A tyrosine on a helix, with a proline-bearing loop a few residues before it, is the landmark of this site on a MerR family transcriptional regulator from Porphyromonadaceae. The binder was an antibody Fv. Nothing here was measured: the structures were modelled, and each mutation's effect was inferred from the predicted interface.

Target sequence: MARRLFHRIKEVAHQLGEPVSTIRYWESVFPQISPQTTPKGVRQYTEKDIETFRAIRYLLREKGMTIEGAISQLNIKKTSLELRSDTLCQLRQIRHQLQALREALD

Starting Fv: VH: QVQLVQSGAEVKKPGSSVKVSCKASGGTFSNVIISWVRQAPGQGLEWMGGIILFYGTANYAQKFQGRVTITADESTSTAYMELSSLRSEDTAVYYCARPSNNYGTDSRFGIWGQGTMVTVSS VL: DIQMTQSPSTLSASVGDRVTITCRASQSIIEFLAWYQQKPGKAPKLLIYKASTLQSGVPSRFSGSGSGTEFTLTISSLQPDDFATYYCQQYFTELLTFGGGTKVEIK

Here is the predicted structure of the unmutated complex.
């Protein structure tokens, strides 16, 4: 079976065994997820993104961690080289988290 | 205990609009899906649409696209469903519903409002 | 859209009977299927989610099974309180759909 370089969200949901709405939510709150988008705004997920979703799923579903706990755990496992490559993506995710916090405080 | 309380029954004329409210009490409001489901007399359940409050994004069933607008006001913990261009076949009980858990975006509905009867008659 | 087909539409049964209701999806929904019970004039009540997980407070005579496109709800020994209409609903995609319902009536 040929491996694809990029996957669409429905395919990611199938592989993870999670609903599409869950995939979108995790993307919005985990800074470690930064999928590429096409010029038309369609999200494209790499195999690395899928592995990150698998780690998230394990920490939340099997270990019972909070969102904040899982974010911290994933940061501990990242190397300094991976952190550098993700900087712009992390800034976008931080903005989403701040927006969610502001809405929760309102 | 989380509850959803809906606005009261309404009688409307064809061609008008109706806006039904759904106020949440207890629990977290901002991280859940709020959905609207209707049921005409003697008929089955029909999903109309839902909103993920964190995103502010609403999804609509194709049948209602263009006629339904789902919104929410987080400061009052209230969701709204507005259905325009009413017809007699829109006569139904309208329910709001949400998941039981506070972190779930799974649209398995453990918590339902009491229902709002909307009657469309000339 | 994923179409949900429920069968039978009406079922007559006696107290103590084993009742089975079937739900079929037009494409795979993995296990993201819920079952609801509804009595006249009341909001639906969640019985089962993720195909086979019993909602808290639901009697153990209710069970669910299936994955992919074929799912069943089983009531092992029908009780008087179980005469109601039952609906399946998929929640794999964000465009939710219900089955047409199955009315369980007293024989």
């Amino acid at each position: 079976m040929a491996r694809r370089l990029f996957h669409r969200i429905k395919e990611v949901a199938h592989q993870l065994g999670e609903p599409v709405s869950t995939i979108r939510y995790w993307e919005s709150v985990f800074p470690q997820i930064s999928p590429q988008t096409t010029p038309k705004g369609v999200r494209q997920y790499t195999e690395k993104d899928i592995e990150t979703f698998r780690a998230i799923r394990y920490l939340l579903r099997e270990k019972g961690m909070t969102i904040e706990g899982a974010i911290s755990q994933l940061n501990i496992k990242k190397t300094s080289l991976e952190l550098r490559s993700d900087t712009l993506c992390q800034l976008r995710q931080i903005r989403h988290q701040l927006q969610a916090l502001r809405e929760a405080l309102d | 205990q989380v509850q959803l309380v809906q606005s009261g029954a309404e009688v409307k004329k064809p061609g008008s609009s109706v806006k039904v409210s759904c106020k949440a009490s207890g629990g977290t409001f901002s991280n859940v899906i709020i959905s609207w489901v209707r049921q005409a007399p003697g008929q089955g359940l029909e999903w109309m649409g839902g909103i993920i409050l964190f995103y502010g994004t609403a999804n609509y069933a194709q049948k209602f696209q263009g006629r339904v607008t789902i919104t929410a006001d987080e400061s009052t913990s209230t969701a709204y469903m507005e259905l325009s261009s009413l017809r007699s076949e829109d006569t139904a009980v309208y329910y709001c519903a949400r998941p039981s858990n506070n972190y779930g975006t799974d649209s398995r509905f453990g918590i339902w409002g009491q229902g709002t009867m909307v009657t469309v008659s000339s | 859209d994923i179409q949900m087909t429920q069968s039978p539409s009406t079922l007559s049964a006696s107290v103590g009977d084993r009742v089975t209701i079937t739900c079929r999806a037009s494409q795979s929904i993995i296990e993201f299927l819920a079952w609801y019970q509804q009595k006249p004039g009341k909001a639906p009540k969640l019985l089962i989610y993720k195909a086979s997980t019993l909602q808290s407070g639901v009697p153990s005579r209710f069970s669910g099974s299936g994955s992919g496109t074929e799912f069943t709800l089983t009531i092992s020994s029908l009780q008087p309180d179980d005469f109601a209409t039952y609906y399946c609903q998929q929640y794999f995609t964000e465009l939710l759909t219900f089955g047409g319902g199955t009315k369980v009536e007293i024989k």

Numbering runs sequentially along each chain, not by an antibody scheme, and binder residues are marked heavy or light. At the start, light F32, Y91 and F92 gathered around target P19, while light E94 formed a salt bridge with target R24. Heavy F54 and Y55 lay against target S28, and heavy T105 touched the landmark tyrosine, target Y25. Each trial began from the best design so far, called the parent.

The first trial was light F92→I, in CDR-L3. The phenylalanine rested on target A13, H14 and P19, and its backbone hydrogen-bonded to that of target V20. Predicted binding was weaker, and the Fv could no longer be placed reliably. A smaller, branched side chain probably could not cover the surface that the flat ring had.

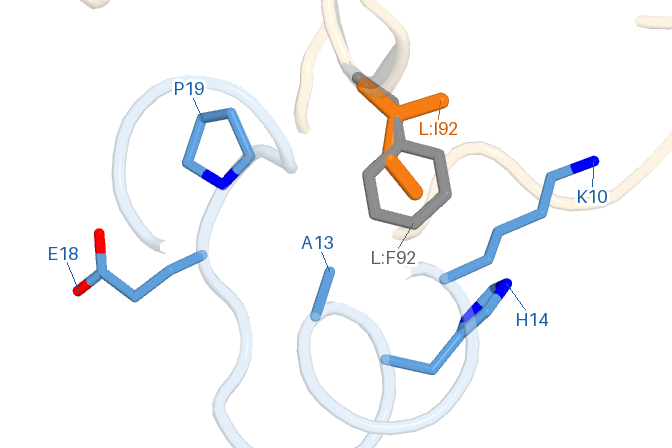
Light F92→I laid onto the parent's pose, with the old side chain gray, the new one orange and target residues, including A13, H14 and P19, blue. These views use one predicted model apiece and draw its polar contacts as dashes; the description keeps to bonds found in a majority of the models.

Next came heavy Y103→W + light Q27→W. The CDR-H3 tyrosine only grazed target Y25, and the CDR-L1 glutamine hydrogen-bonded to target K10. The pair weakened predicted binding and left no dependable pose. Added bulk or the loss of a polar partner for the lysine could have been responsible, but the two mutations were not separated.

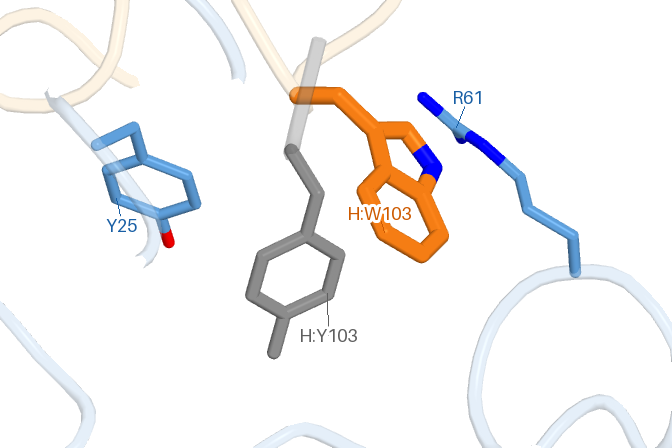
Heavy Y103→W with target Y25 and R61.

Heavy Y103→R + light S28→D put charges at two positions that lightly brushed target Y25 and H14, respectively. Binding was predicted to be weaker than the parent's. The model settled on no clear arrangement, so there were no contacts to explain why.

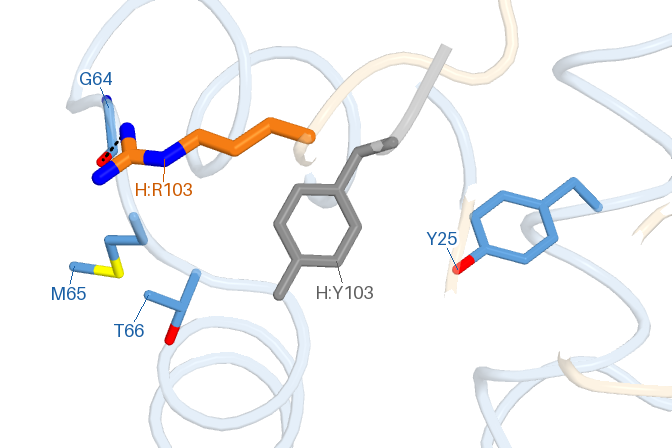
Heavy Y103→R with target Y25, G64, M65 and T66.

Light F92→W enlarged the ring lying on target A13, H14 and P19. Predicted binding became stronger, and this design became the parent. The tryptophan packed against target A13, P19 and V20, with backbone hydrogen bonds to both V20 and S21. The pose shifted as well: heavy N31 and I33 engaged target Y25, and heavy N31 reached target I67, while heavy Y55 let go of target R24 and heavy T105 lost its bond to target S21. The broader indole seems to have reseated CDR-L3 in a way that also gave CDR-H1 a foothold.

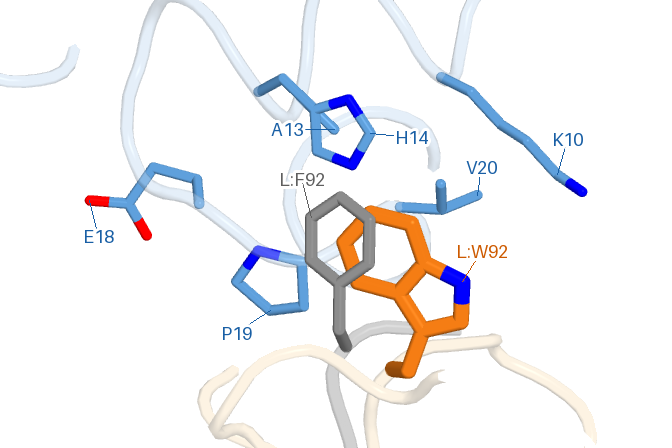
Light F92→W with target A13, H14, P19 and V20.

Heavy T105→Y + light W92→F replaced a threonine whose backbone hydrogen-bonded to target T22, and returned the tryptophan on target A13, P19 and V20 to phenylalanine. Predicted binding was far weaker, with no trustworthy pose. Giving up the indole likely contributed, although the tyrosine's share could not be isolated.

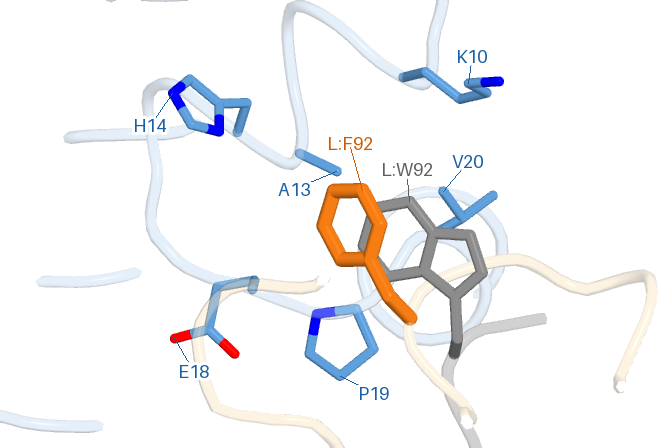
Light W92→F with target A13, H14, P19 and V20.

In heavy G104→I + light F32→H, the glycine sat just within reach of target Y25 and W26, and the phenylalanine lay on target E18 and P19. This gave much weaker predicted binding and an uncertain placement. Isoleucine may have crowded or stiffened CDR-H3, and the smaller, more polar histidine may have been a poorer cover for the proline.

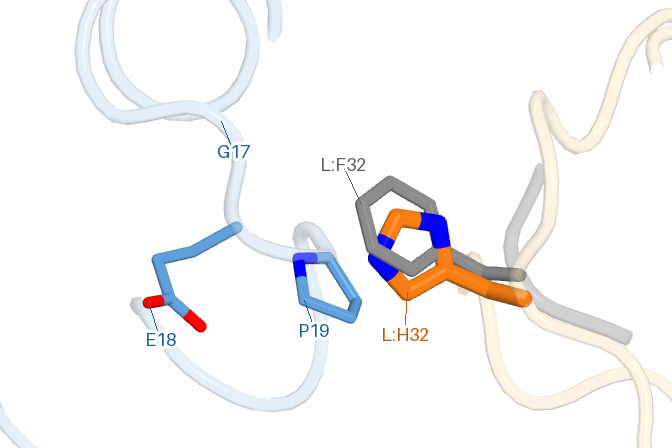
Light F32→H with target G17, E18 and P19.

Heavy N31→D changed a CDR-H1 residue that touched target I67 and made a backbone hydrogen bond to target Y25. The prediction was for weaker binding. Both contacts survived, and heavy D106 even gained a hydrogen bond to target T22, so the contacts do not explain the loss. One possibility is that the new negative charge sat uncomfortably near target E68.

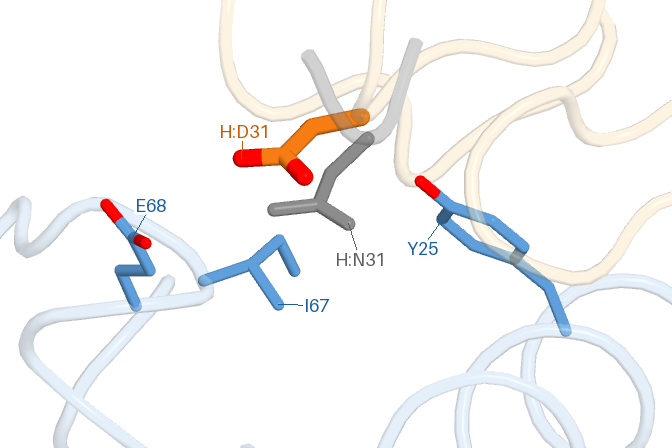
Heavy N31→D with target Y25, I67 and E68.

Heavy N102→V + light E94→T altered an asparagine at the fringe of target I67 and the glutamate that leaned on target S21 and paired with target R24. Predicted binding came out weaker. Neither new residue held a consistent contact with the target. Losing the salt bridge is a plausible cause, since threonine is short and uncharged, but the valine may also have mattered.

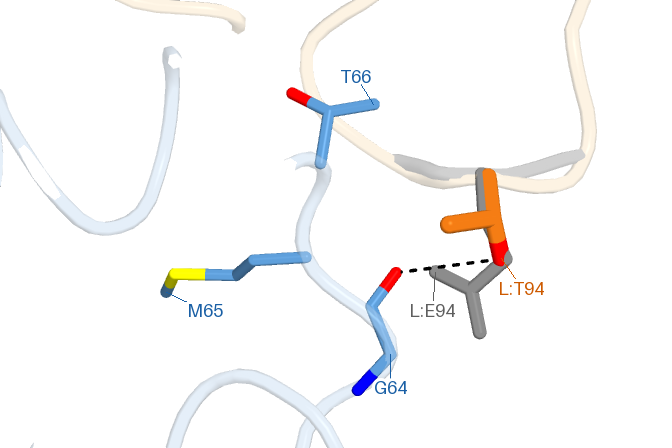
Light E94→T, with the parent laid onto the new pose, beside target G64, M65 and T66.

Heavy Y103→A + light E94→L replaced the same glutamate, along with a tyrosine that in this parent rested on target L60 and G64. The variant was predicted to bind more weakly. It adopted a different pose, in which the alanine had no lasting contact and the leucine lay on target G64, M65 and T66, with a backbone hydrogen bond to G64. Those new contacts apparently did not make up for the arrangement that was lost.

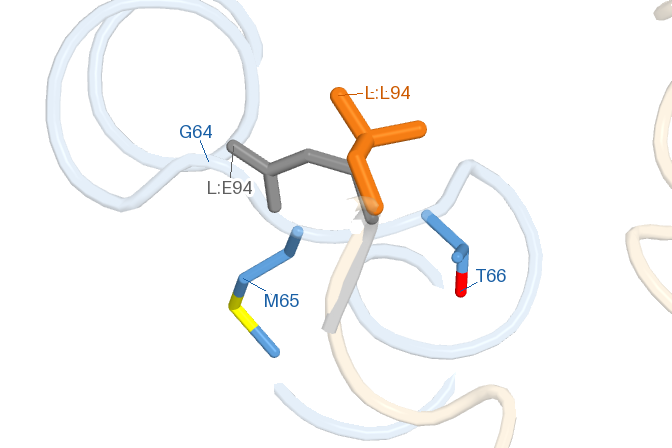
Light E94→L, with the parent laid onto the new pose, beside target G64, M65 and T66.

Light W92→M exchanged the indole on target A13, P19 and V20 for a flexible hydrophobic chain. Predicted binding weakened sharply, and no reliable pose remained. Together with the earlier isoleucine, this suggests that being hydrophobic was not enough here, and that the patch favored a broad, rigid aromatic face.

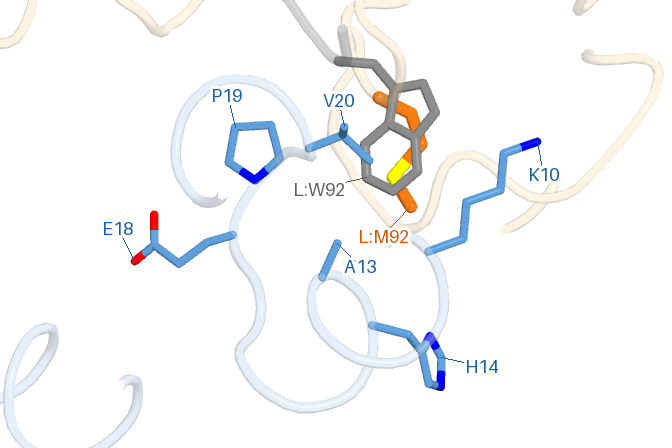
Light W92→M with target A13, H14, P19 and V20.

Heavy S107→H + light I30→M involved a serine that skimmed target S21 and an isoleucine that sat on target H14. Predicted binding was stronger, and both mutations were carried forward. The histidine packed against target S21, the methionine kept the contact with target H14, and heavy Y103 picked up target M65 and T66. The histidine may have filled space that serine left open, or the unbranched methionine may have fitted more easily. Neither was tested alone.

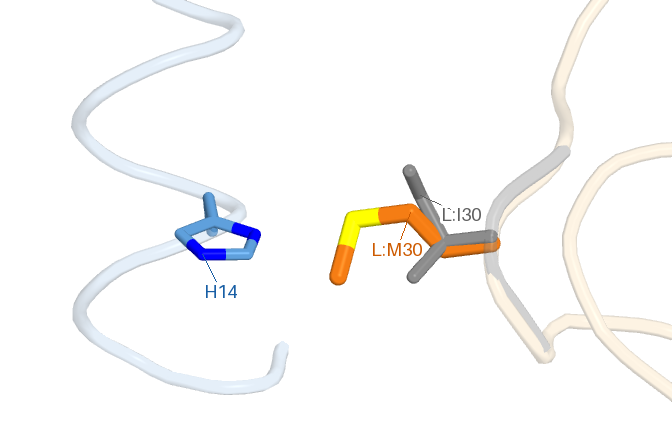
Light I30→M, with the parent laid onto the new pose, beside target H14.

Light F32→Y added a hydroxyl to the ring on target E18 and P19. The result was weaker predicted binding, even though the tyrosine kept that packing and added hydrogen bonds to the backbone of target G17 and E18. The contacts alone do not account for this. A hydroxyl must shed water to enter an interface, and the new bonds may not have repaid that cost.

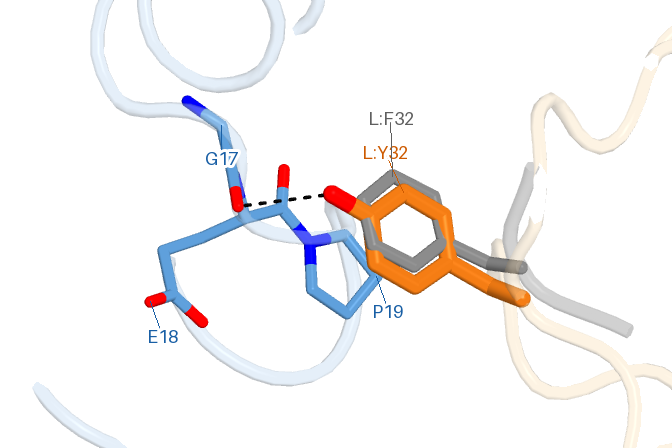
Light F32→Y with target G17, E18 and P19.

Heavy T105→Y + light E94→I followed. In this parent the threonine made only glancing contact with target T22, Y25 and R61, and the glutamate rested on target S21. Binding was predicted to be far weaker. The Fv docked differently, with the tyrosine on target Y25, V29 and I67 and the isoleucine on target G64 and T66. The similar move after light E94→L suggests that the glutamate helped set the orientation, although it was never mutated alone.

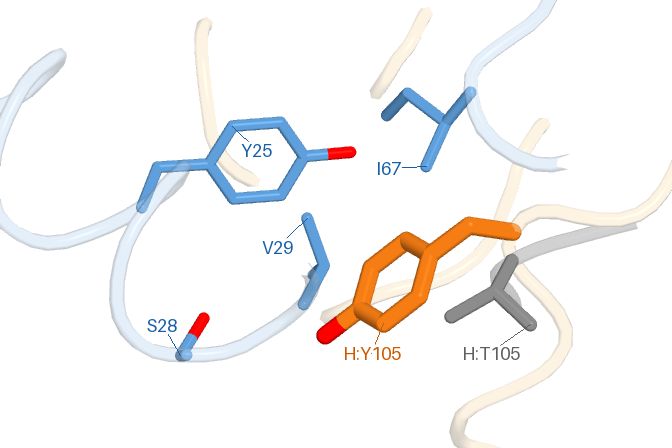
Heavy T105→Y, with the parent laid onto the new pose, beside target Y25, S28, V29 and I67.

Heavy Y103→N put a small amide in place of the ring lying on target G64, M65 and T66. This strengthened predicted binding and gave a new parent. The asparagine made only faint contact with target L60, R61, M65, T66 and I67, so added packing was not the explanation. A compact polar residue may have fitted more comfortably beside this loop. Tryptophan, arginine and alanine had each come with a second mutation, which limits the comparison.

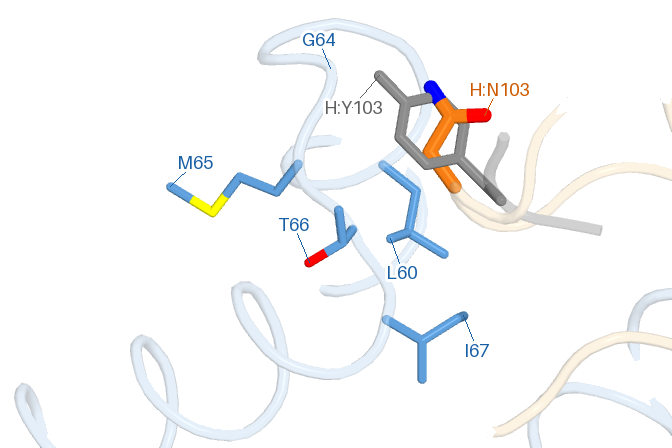
Heavy Y103→N with target L60, G64, M65, T66 and I67.

Heavy A58→I + heavy T105→F changed a CDR-H2 alanine with no regular target contact and the threonine that just reached target Y25 and R61. Stronger predicted binding followed, and both were kept. The isoleucine still had no steady partner, whereas the phenylalanine nestled among target T22, Y25, W26, L60 and R61. Heavy N103 now packed against target I67 and hydrogen-bonded to the backbone of target M65 and I67. Heavy D106 no longer sat near the like charge of target E18, and heavy N31 lost a contact with target V29.

Filling that largely hydrophobic hollow is the likeliest reason for the gain, though the two mutations were not separated. Tyrosine at heavy 105 had appeared only alongside changes to light W92 or E94, so those trials did not show whether its hydroxyl was tolerated.

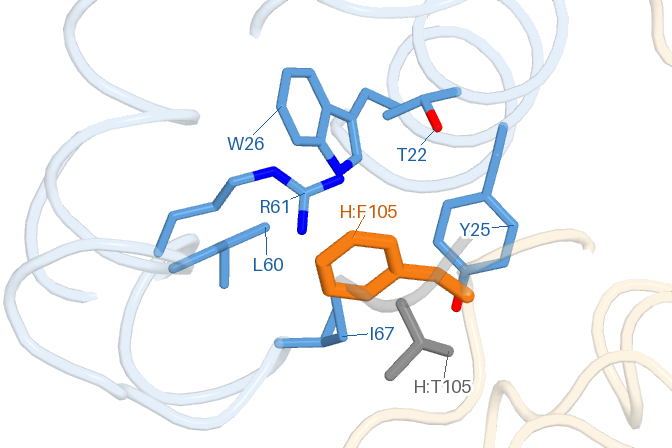
Heavy T105→F with target T22, Y25, W26, L60 and R61.

That design was the best overall, with far stronger predicted binding than the start and a confidently modelled interface. It carried heavy A58→I + Y103→N + T105→F + S107→H and light I30→M + F92→W.

Final Fv: VH: QVQLVQSGAEVKKPGSSVKVSCKASGGTFSNVIISWVRQAPGQGLEWMGGIILFYGTINYAQKFQGRVTITADESTSTAYMELSSLRSEDTAVYYCARPSNNNGFDHRFGIWGQGTMVTVSS VL: DIQMTQSPSTLSASVGDRVTITCRASQSIMEFLAWYQQKPGKAPKLLIYKASTLQSGVPSRFSGSGSGTEFTLTISSLQPDDFATYYCQQYWTELLTFGGGTKVEIK

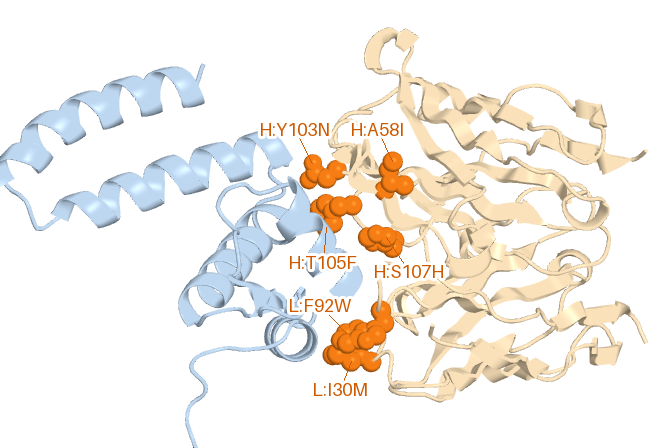
The whole final complex, with the target pale blue, the binder pale orange and the side chains that differ from the start as orange spheres.

The predictions favor a binder that holds two patches with aromatic side chains. Around target P19, that means tryptophan at light 92, with its backbone bonded to target V20 and S21, supported by light Y91 and a plain phenylalanine at light 32. Around target Y25, it means phenylalanine at heavy 105 reaching toward target W26 and L60, with heavy I33 and I52 against the tyrosine. Light M30 on target H14 and heavy H107 on target S21 extend the packing.

Around these patches, the favored design uses neutral amides at heavy 31 and 103, which hydrogen-bond to target E68 and to the backbone of target M65 and I67, respectively. Acidic residues at light 94 and heavy 106 pair with target R24 and R61. The predictions argue against nonaromatic residues at light 92, more polar rings at light 32 and a negative charge at heavy 31. On the evidence of paired mutations only, they also discourage replacing light E94 or heavy G104.